Side-chain swaps in a minibinder against Triparma 6-pyruvoyltetrahydropterin synthase

This site on 6-pyruvoyltetrahydropterin synthase from Triparma poses a problem of mixed chemistry. A strand edge offers backbone hydrogen bonds, while nonpolar and charged side chains lie close together beside it, so a binder that covers one kind must also accommodate the other. All structures and binding effects described here are computed predictions, not measurements.

Target sequence: MSTLPSPLGFSVLVHSSSFKFNLAHFVTYHTFRERLHGHNYTLSLELFGPSISSDGYVIDFGDVKKVCRSVCKEINEHVIIPEKSDCLDIRPLPSKPDHIILTCEDESIFVFPKDDCYFAPIAHSTVEEISLMLYGKILEGLGAKNLVKRGIEKIKISLSEAPGQESTVEIPVEEVSKQERSGGDELGIR

Starting minibinder, 64 residues: GFTIKLIDDDELIVEGDDPDLLRRLRRILDEATAEDPDAEMDRIGNEVHRRILKDQRARAAAAQ

A model of the two together, with the target as the first chain:
Amino acid sequence: MSTLPSPLGFSVLVHSSSFKFNLAHFVTYHTFRERLHGHNYTLSLELFGPSISSDGYVIDFGDVKKVCRSVCKEINEHVIIPEKSDCLDIRPLPSKPDHIILTCEDESIFVFPKDDCYFAPIAHSTVEEISLMLYGKILEGLGAKNLVKRGIEKIKISLSEAPGQESTVEIPVEEVSKQERSGGDELGIR
Amino acid sequence: GFTIKLIDDDELIVEGDDPDLLRRLRRILDEATAEDPDAEMDRIGNEVHRRILKDQRARAAAAQ
Repeated sequence: MSTLPSPLGFSVLVHSSSFKFNLAHFVTYHTFRERLHGHNYTLSLELFGPSISSDGYVIDFGDVKKVCRSVCKEINEHVIIPEKSDCLDIRPLPSKPDHIILTCEDESIFVFPKDDCYFAPIAHSTVEEISLMLYGKILEGLGAKNLVKRGIEKIKISLSEAPGQESTVEIPVEEVSKQERSGGDELGIR
Repeated sequence: GFTIKLIDDDELIVEGDDPDLLRRLRRILDEATAEDPDAEMDRIGNEVHRRILKDQRARAAAAQ
């Protein structure tokens, strides 16, 4: 267990009632599928750094606020589709190219307008994997190099899918920098 | 350690685990807010953050 310097340092926490989005989804694994349902999610972000040897302030609250709102707005009001699932067959509907058809292992079929879907690079639409996806988007928006330059060592994302149910992801910034990749071009359904 | 929280664009909270530190943080918050009472809360938060880091550096230097 690595001891983080942040217990002796500082953190910046940003939360707003506007950091919210709703998704429809179902989680599916081999031999298991939830029924389609929805959640109203809320998001909080906390950034950690050391308290000494820093030059100036660490992060701009306005920038953090803008990025969090933008990420929430991007995914809000969609059916989230886990593109990396090994339990879903995801295809364009042949006669209606602006729709998709999902075929599940239990042979259940869903058809949605493509524009109602958010295609996510995740295997399961669990709060944990959604949190990691949001982490990547927030890091891209704030800039991993900018965060490192400002002394941010760790980021904590708290994502709630229901009152009293909260999932937290904490990732060291160095590990986050490894997730930045050129080319967002992947084979996927448009 | 300490935390600066910006809640709902209109609530800025400072927290710390040391009573002396917390008093200094609250003083910094009150002073920054009073200097520019019409400023957006995220701008006040940025200024509070800068002053807290300056205070921490000054304390570290004085302890030498």

In the starting model, the binder's first strand pairs with the target from G9 to H15, the following loop meets target S17 and K65, and the second helix lies against target F10, V58, D60 and F61. Each round applies swaps to the parent, the best design so far.

Round 1 makes D8L+R50F. Binder loop residue D8 pairs with the backbone of target H15, rests against S16 and hydrogen-bonds to S17, while R50, in the binder's second helix, has no lasting contact. D8L+R50F yields a binder predicted to grip the target far less firmly than the parent, with no reliable placement. Leucine cannot make aspartate's side-chain hydrogen bonds, a plausible cause, although R50F may contribute.

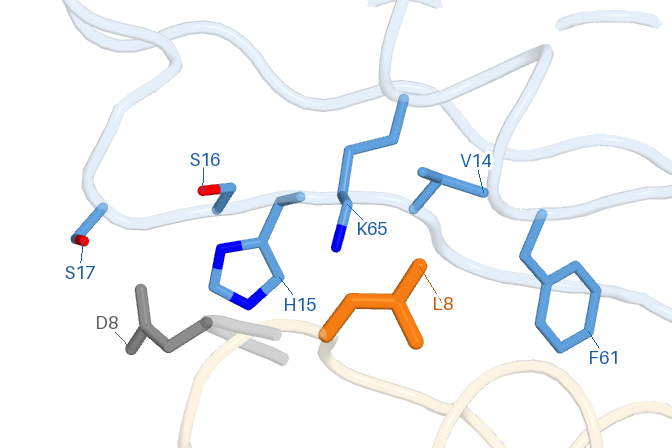
D8L beside target H15, S16 and S17, with the old side chain in gray, the new one in orange and target residues in blue. Each close-up shows one of several predicted models, with close polar atoms joined by dashes; the description keeps to bonds found in a majority of the models.

Round 2 tests D9Y+N46Y. Binder loop residue D9 forms salt bridges with target K65 and R69, and binder helix residue N46 hydrogen-bonds to target D60 and the F61 backbone. The predicted outcome for target engagement is a large loss. The new contacts are uncertain, but two bulky rings probably substitute poorly for a charge pair and compact hydrogen bonds.

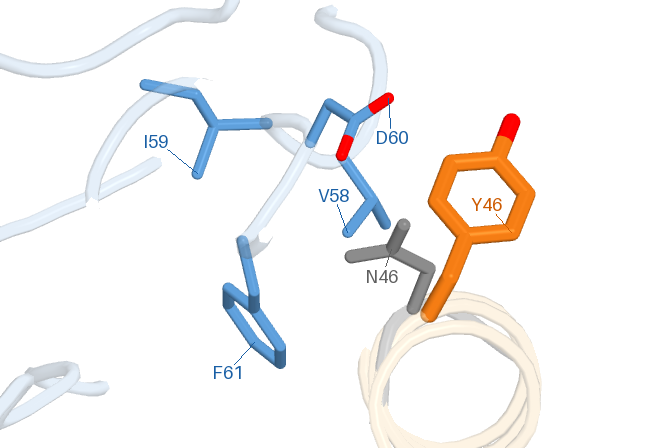
N46Y near target V58, D60 and F61.

Round 3 introduces F2W+D9F. Binder F2, in the first strand, pairs with target G9 and S11 and leans on F10; binder D9 supplies the loop's salt bridges. Given these swaps, the variant is expected to fall short of the parent in binding. No dependable complex emerges. Removing the charge at position 9 may again matter, though the larger ring at position 2 could also interfere.

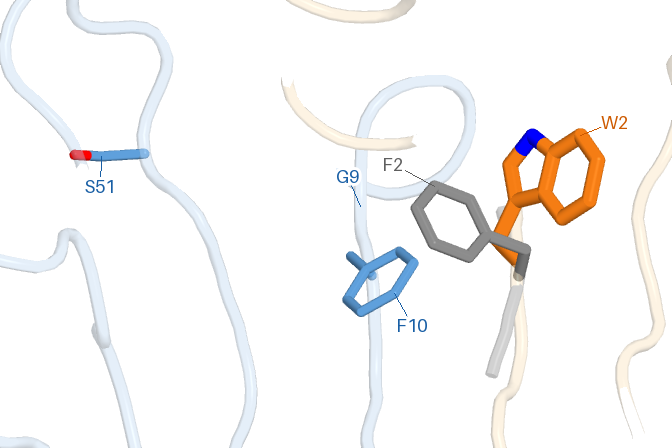
F2W with target G9, F10 and S51.

Round 4 changes the second helix with D42T+R50L. Binder D42 touches target F61 and G62 and forms a salt bridge with K65, whereas binder R50 has no regular partner. The predicted binding outlook is strongly negative, and the bound geometry is unresolved. Losing the salt bridge is one candidate cause; another is that branched threonine suits a helix poorly.

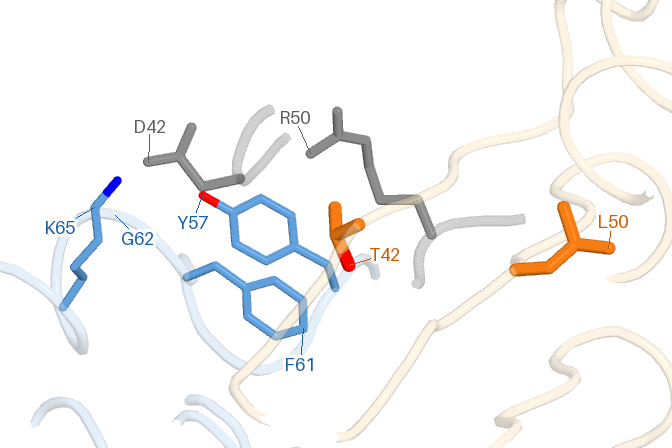
D42T+R50L laid onto the parent's pose, with target Y57, F61, G62 and K65.

Round 5 combines K5I+D8Y. Binder strand residue K5 lies against target L13, and binder D8 engages target H15 through S17. The computed binding call is a large loss. The variant has no trustworthy placement, and replacing the small hydrogen-bonding aspartate is again a reasonable suspect, though its effect is not separated from K5I.

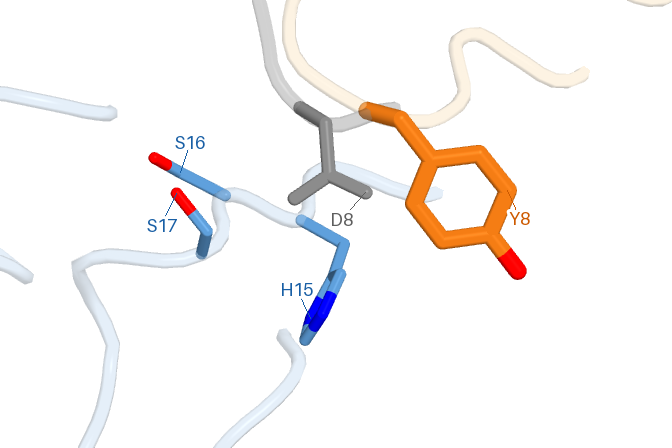
D8Y beside target H15, S16 and S17.

Round 6 makes I4H+L6H. These binder strand residues pair with the target backbone at S11, L13 and H15, and both side chains meet target F61. The swaps yield a binder predicted to hold the target far less firmly than the parent. Its contacts cannot be assigned, but polar histidines probably cover the phenyl ring less well than aliphatic side chains do.

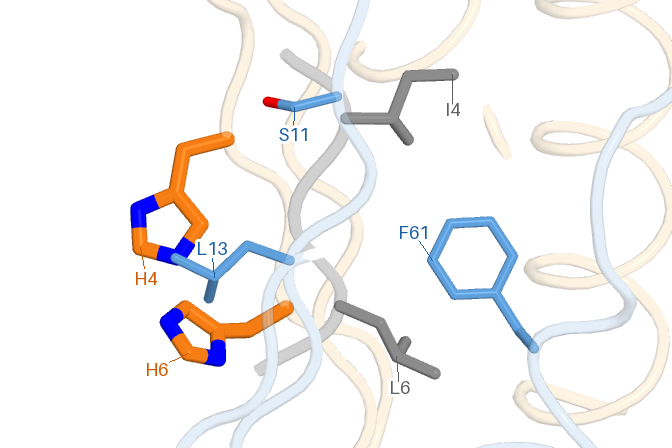
I4H+L6H superimposed on the parent's pose, with target S11, L13 and F61.

Round 7 tests I4L+D42S. Both binder residues touch target F61, and D42 also contacts target G62 and K65. The modelled outcome for engagement is essentially no change, so the parent stays. Binder L4 preserves the strand pairing and F61 contact, while S42 retains only the contact with F61. The salt bridge may therefore be dispensable, or leucine may offset its loss.

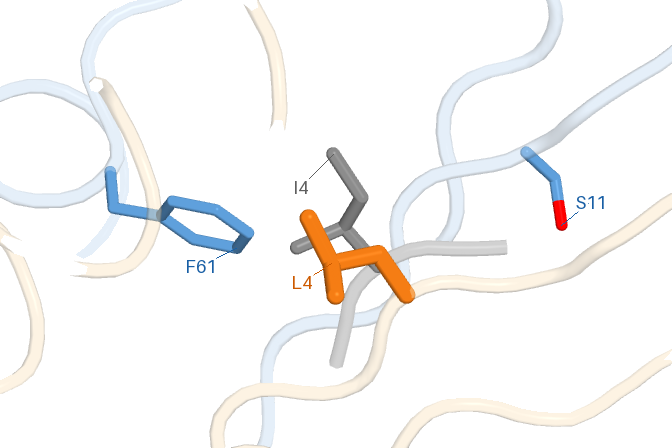
I4L with target S11 and F61.

Round 8 introduces N46D+L53K in the second helix. Binder N46 hydrogen-bonds to target D60 and F61, and binder L53 rests on target F10. The variant is expected to bind less well than the parent. No clear binding arrangement is found. An acid next to target D60 and a charge against a nonpolar ring could each be unfavorable.

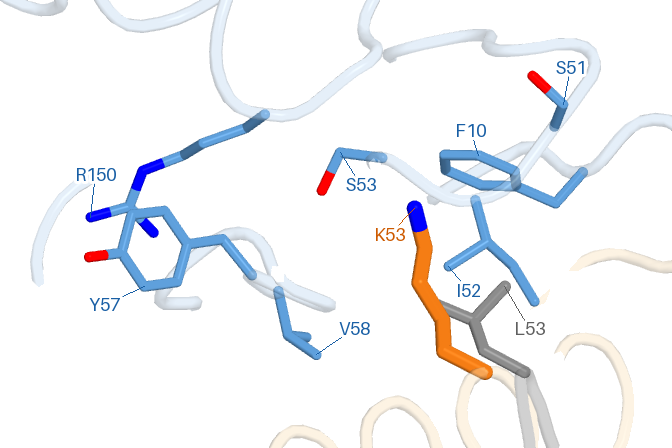
L53K near target F10, I52, Y57, V58 and R150.

Round 9 makes the single swap I7W, at a binder strand position that only grazes target L13 and H15. The predicted outlook for binding is strongly negative, with no reliable complex. The sparse original contacts do not explain this; tryptophan may crowd the interface or disturb the binder's own fold.

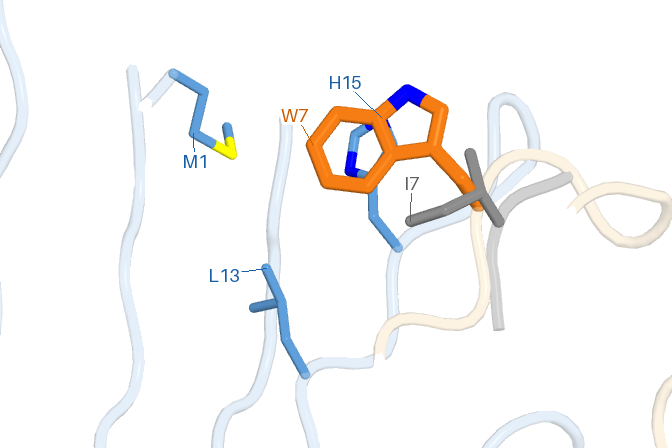
I7W with target M1, L13 and H15.

Round 10 tests N46E+L53K, replacing the binder's amide at target D60 and its leucine at target F10. The computed call is a large loss of binding. The placement is again uncertain. A longer acid does not rescue the combination from round 8, consistent with repulsion from target D60, although both variants share L53K.

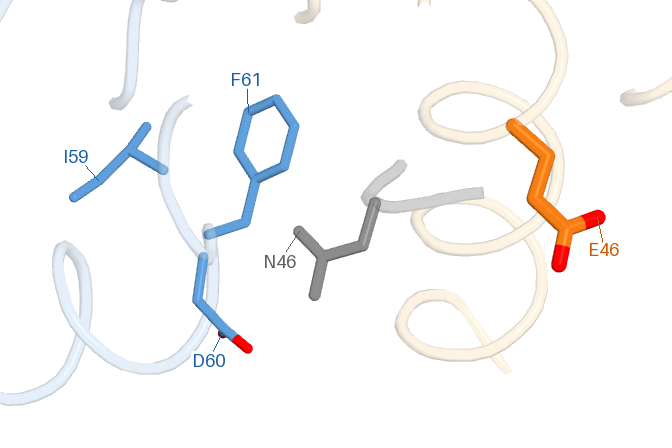
N46E laid onto the parent's pose, near target I59, D60 and F61.

Round 11 combines L6I+H49N. Binder L6 pairs with target L13 and H15 and touches F61; binder H49, in the second helix, lies against target Y57 and V58. The pair yields a binder predicted to grip less firmly than the parent. Without a dependable structure, altered branching beside F61 and a smaller polar residue at position 49 both remain possible causes.

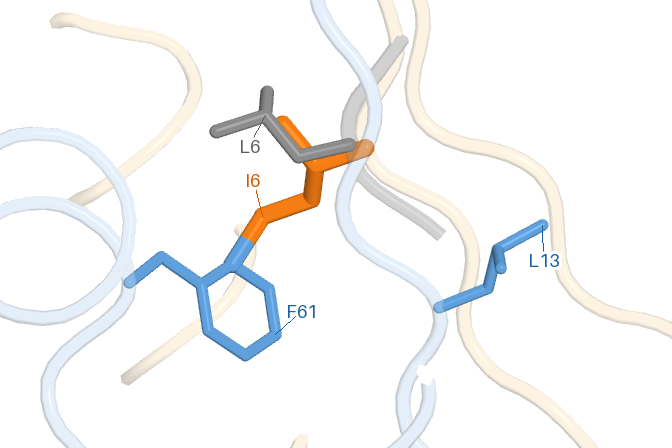
L6I beside target L13 and F61.

Round 12 makes I4L+Q56M. Binder I4 pairs with target S11 and L13 and touches F61, while Q56, late in the binder's second helix, makes no persistent contact. The predicted outcome for engagement is an improvement, and this variant becomes the parent. L4 keeps the old contacts and adds target F10, M56 reaches target I52, and binder L53 picks up target P50. Broader nonpolar contact probably helps, but neither swap can be credited alone.

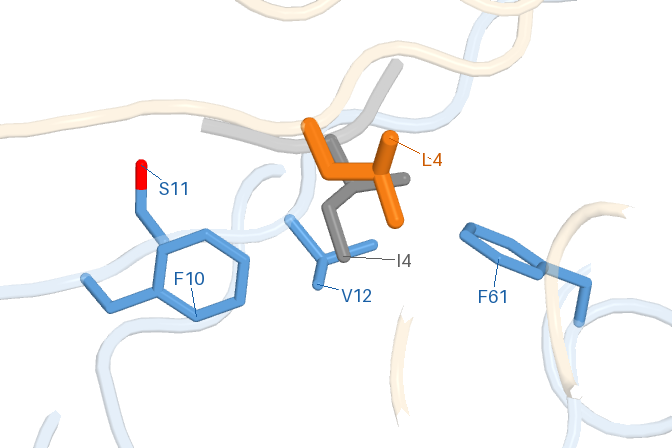
I4L among target F10, S11, V12 and F61.

Round 13 tests L4I+N46D. Binder L4 contacts target F10 and F61, and binder N46 now touches target V58 alongside its hydrogen bonds to D60 and F61. The variant is expected to fall far short of the parent in binding. I4 keeps the strand pairing and target F10 but loses F61. Binder D46 still bonds to the F61 backbone, yet puts a negative charge close to target D60. Repulsion and poorer packing may both contribute.

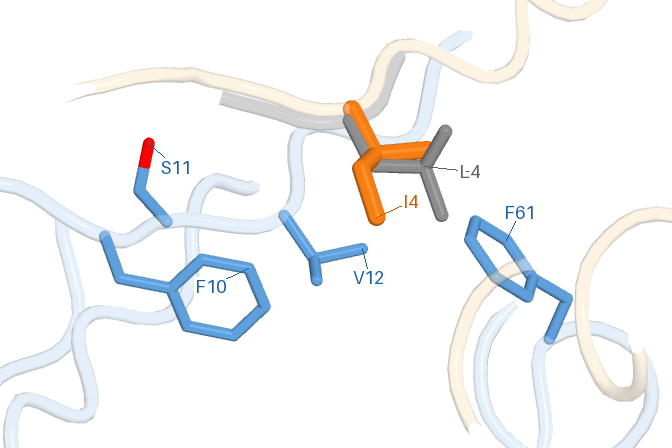
L4I among target F10, S11, V12 and F61.

Round 14 introduces D8Y+N46F, at binder positions that hydrogen-bond to target H15 and S17 and to target D60 and F61, respectively. The modelled binding outlook is strongly negative. No convincing placement results, and the likely reason is that large rings cannot reproduce the short polar contacts at these sites.

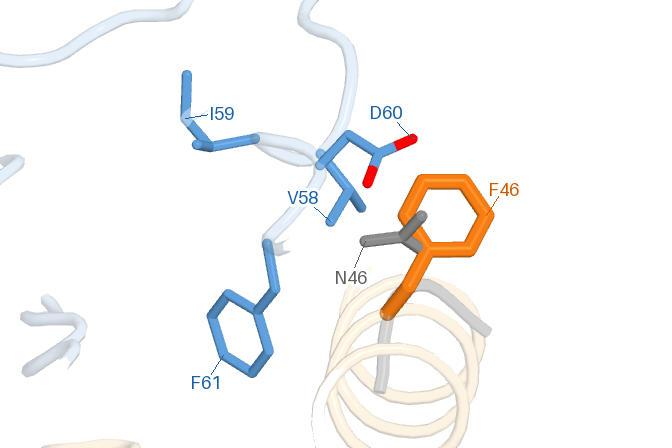
N46F near target V58, D60 and F61.

Round 15 makes D42W+R50I. Binder D42 touches target F61 and pairs with the charge of K65, and in this parent binder R50 rests against target V58. The predicted binding call is a large loss, and the new contacts are unresolved. Since serine at position 42 is tolerated alongside I4L, tryptophan's bulk or the removal of R50 may matter more than the missing salt bridge.

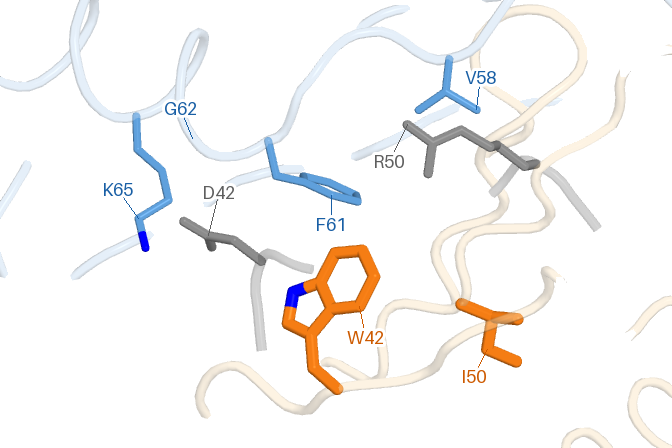
D42W+R50I superimposed on the parent's pose, with target V58, F61, G62 and K65.

Round 16 tests H49L alone. Binder H49 now sits against target F10, V12 and V58. The swap yields a binder predicted to grip the target more firmly than the parent, and it is carried forward. L49 touches the same residues, while binder L53 gives up its contact with target P50. Leucine probably suits this nonpolar patch because it avoids burying histidine's polar nitrogens.

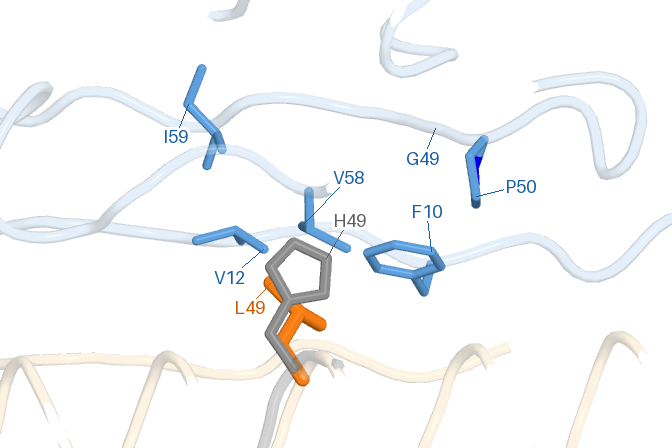
H49L among target F10, V12 and V58.

Round 17 makes D8P. Binder D8 pairs with the backbone of target H15, touches S16 and hydrogen-bonds to S17. The computed outcome for engagement is a large loss. P8 merely rests against target H15, the binder shifts, and the salt bridge to target K65 passes from binder D9 to D10. Proline lacks both a backbone NH and a carboxylate, which likely explains the missing hydrogen bonds.

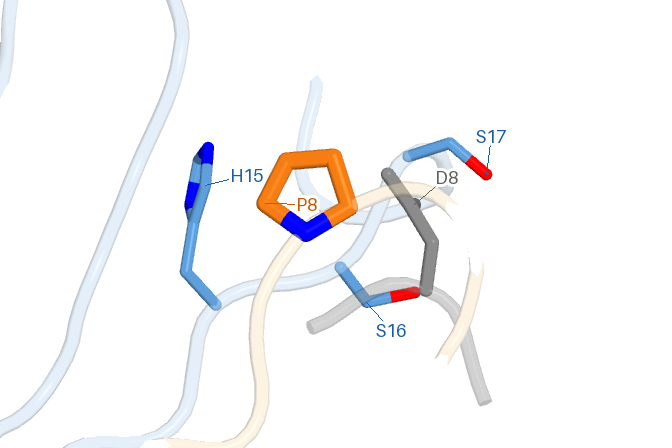
D8P beside target H15, S16 and S17.

Round 18 combines G16S+E40P, at binder loop positions with no sustained target contact. The variant is expected to surpass the parent in binding, and it replaces it. Neither new residue engages the target, so contacts do not explain the gain. Removing a glycine and adding a proline may stiffen the binder's loops, but their separate effects are unknown.

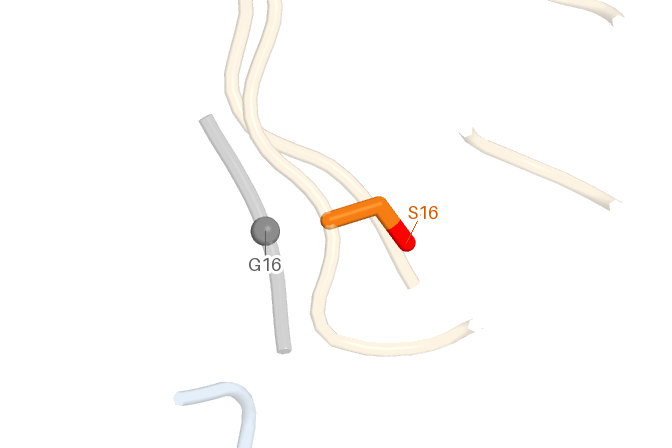
G16S in the binder, with no target residue near enough to draw.

The best design overall is the round 18 variant, carrying I4L+G16S+E40P+H49L+Q56M. It is predicted to bind far better than the starting design, and its interface is modelled with confidence.

Final sequence: GFTLKLIDDDELIVESDDPDLLRRLRRILDEATAEDPDAPMDRIGNEVLRRILKDMRARAAAAQ

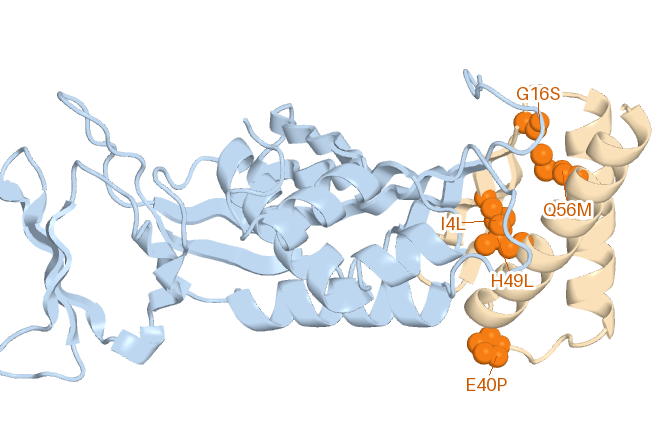
The whole final complex, with the target in pale blue, the binder in pale orange and side chains that differ from the start as orange spheres.

For this target, the predictions favor a binder whose positions 2, 4, 6 and 8 pair with the backbone of target G9, S11, L13 and H15. Nonpolar side chains accompany that pairing: phenylalanine at 2 against target F10, and leucines at 4 and 6 against target F61. The second helix extends this cover, with binder L49 on target V12, binder L53 on target F10, I52 and V58, and binder M56 on target L8 in the final model.

The favored polar contacts are compact: binder D8 at target S17, neutral binder N46 at target D60 and the F61 backbone, and binder D9 and D42 at target K65, although serine at 42 is tolerated together with I4L. The predictions argue directly against tryptophan at binder position 7 and proline at 8. With less certainty, because the swaps come in pairs, they also disfavor acids at 46, aromatic rings at 8, 9, 42 or 46, polar or charged residues at 4, 6, 49 or 53, and nonpolar replacements for R50.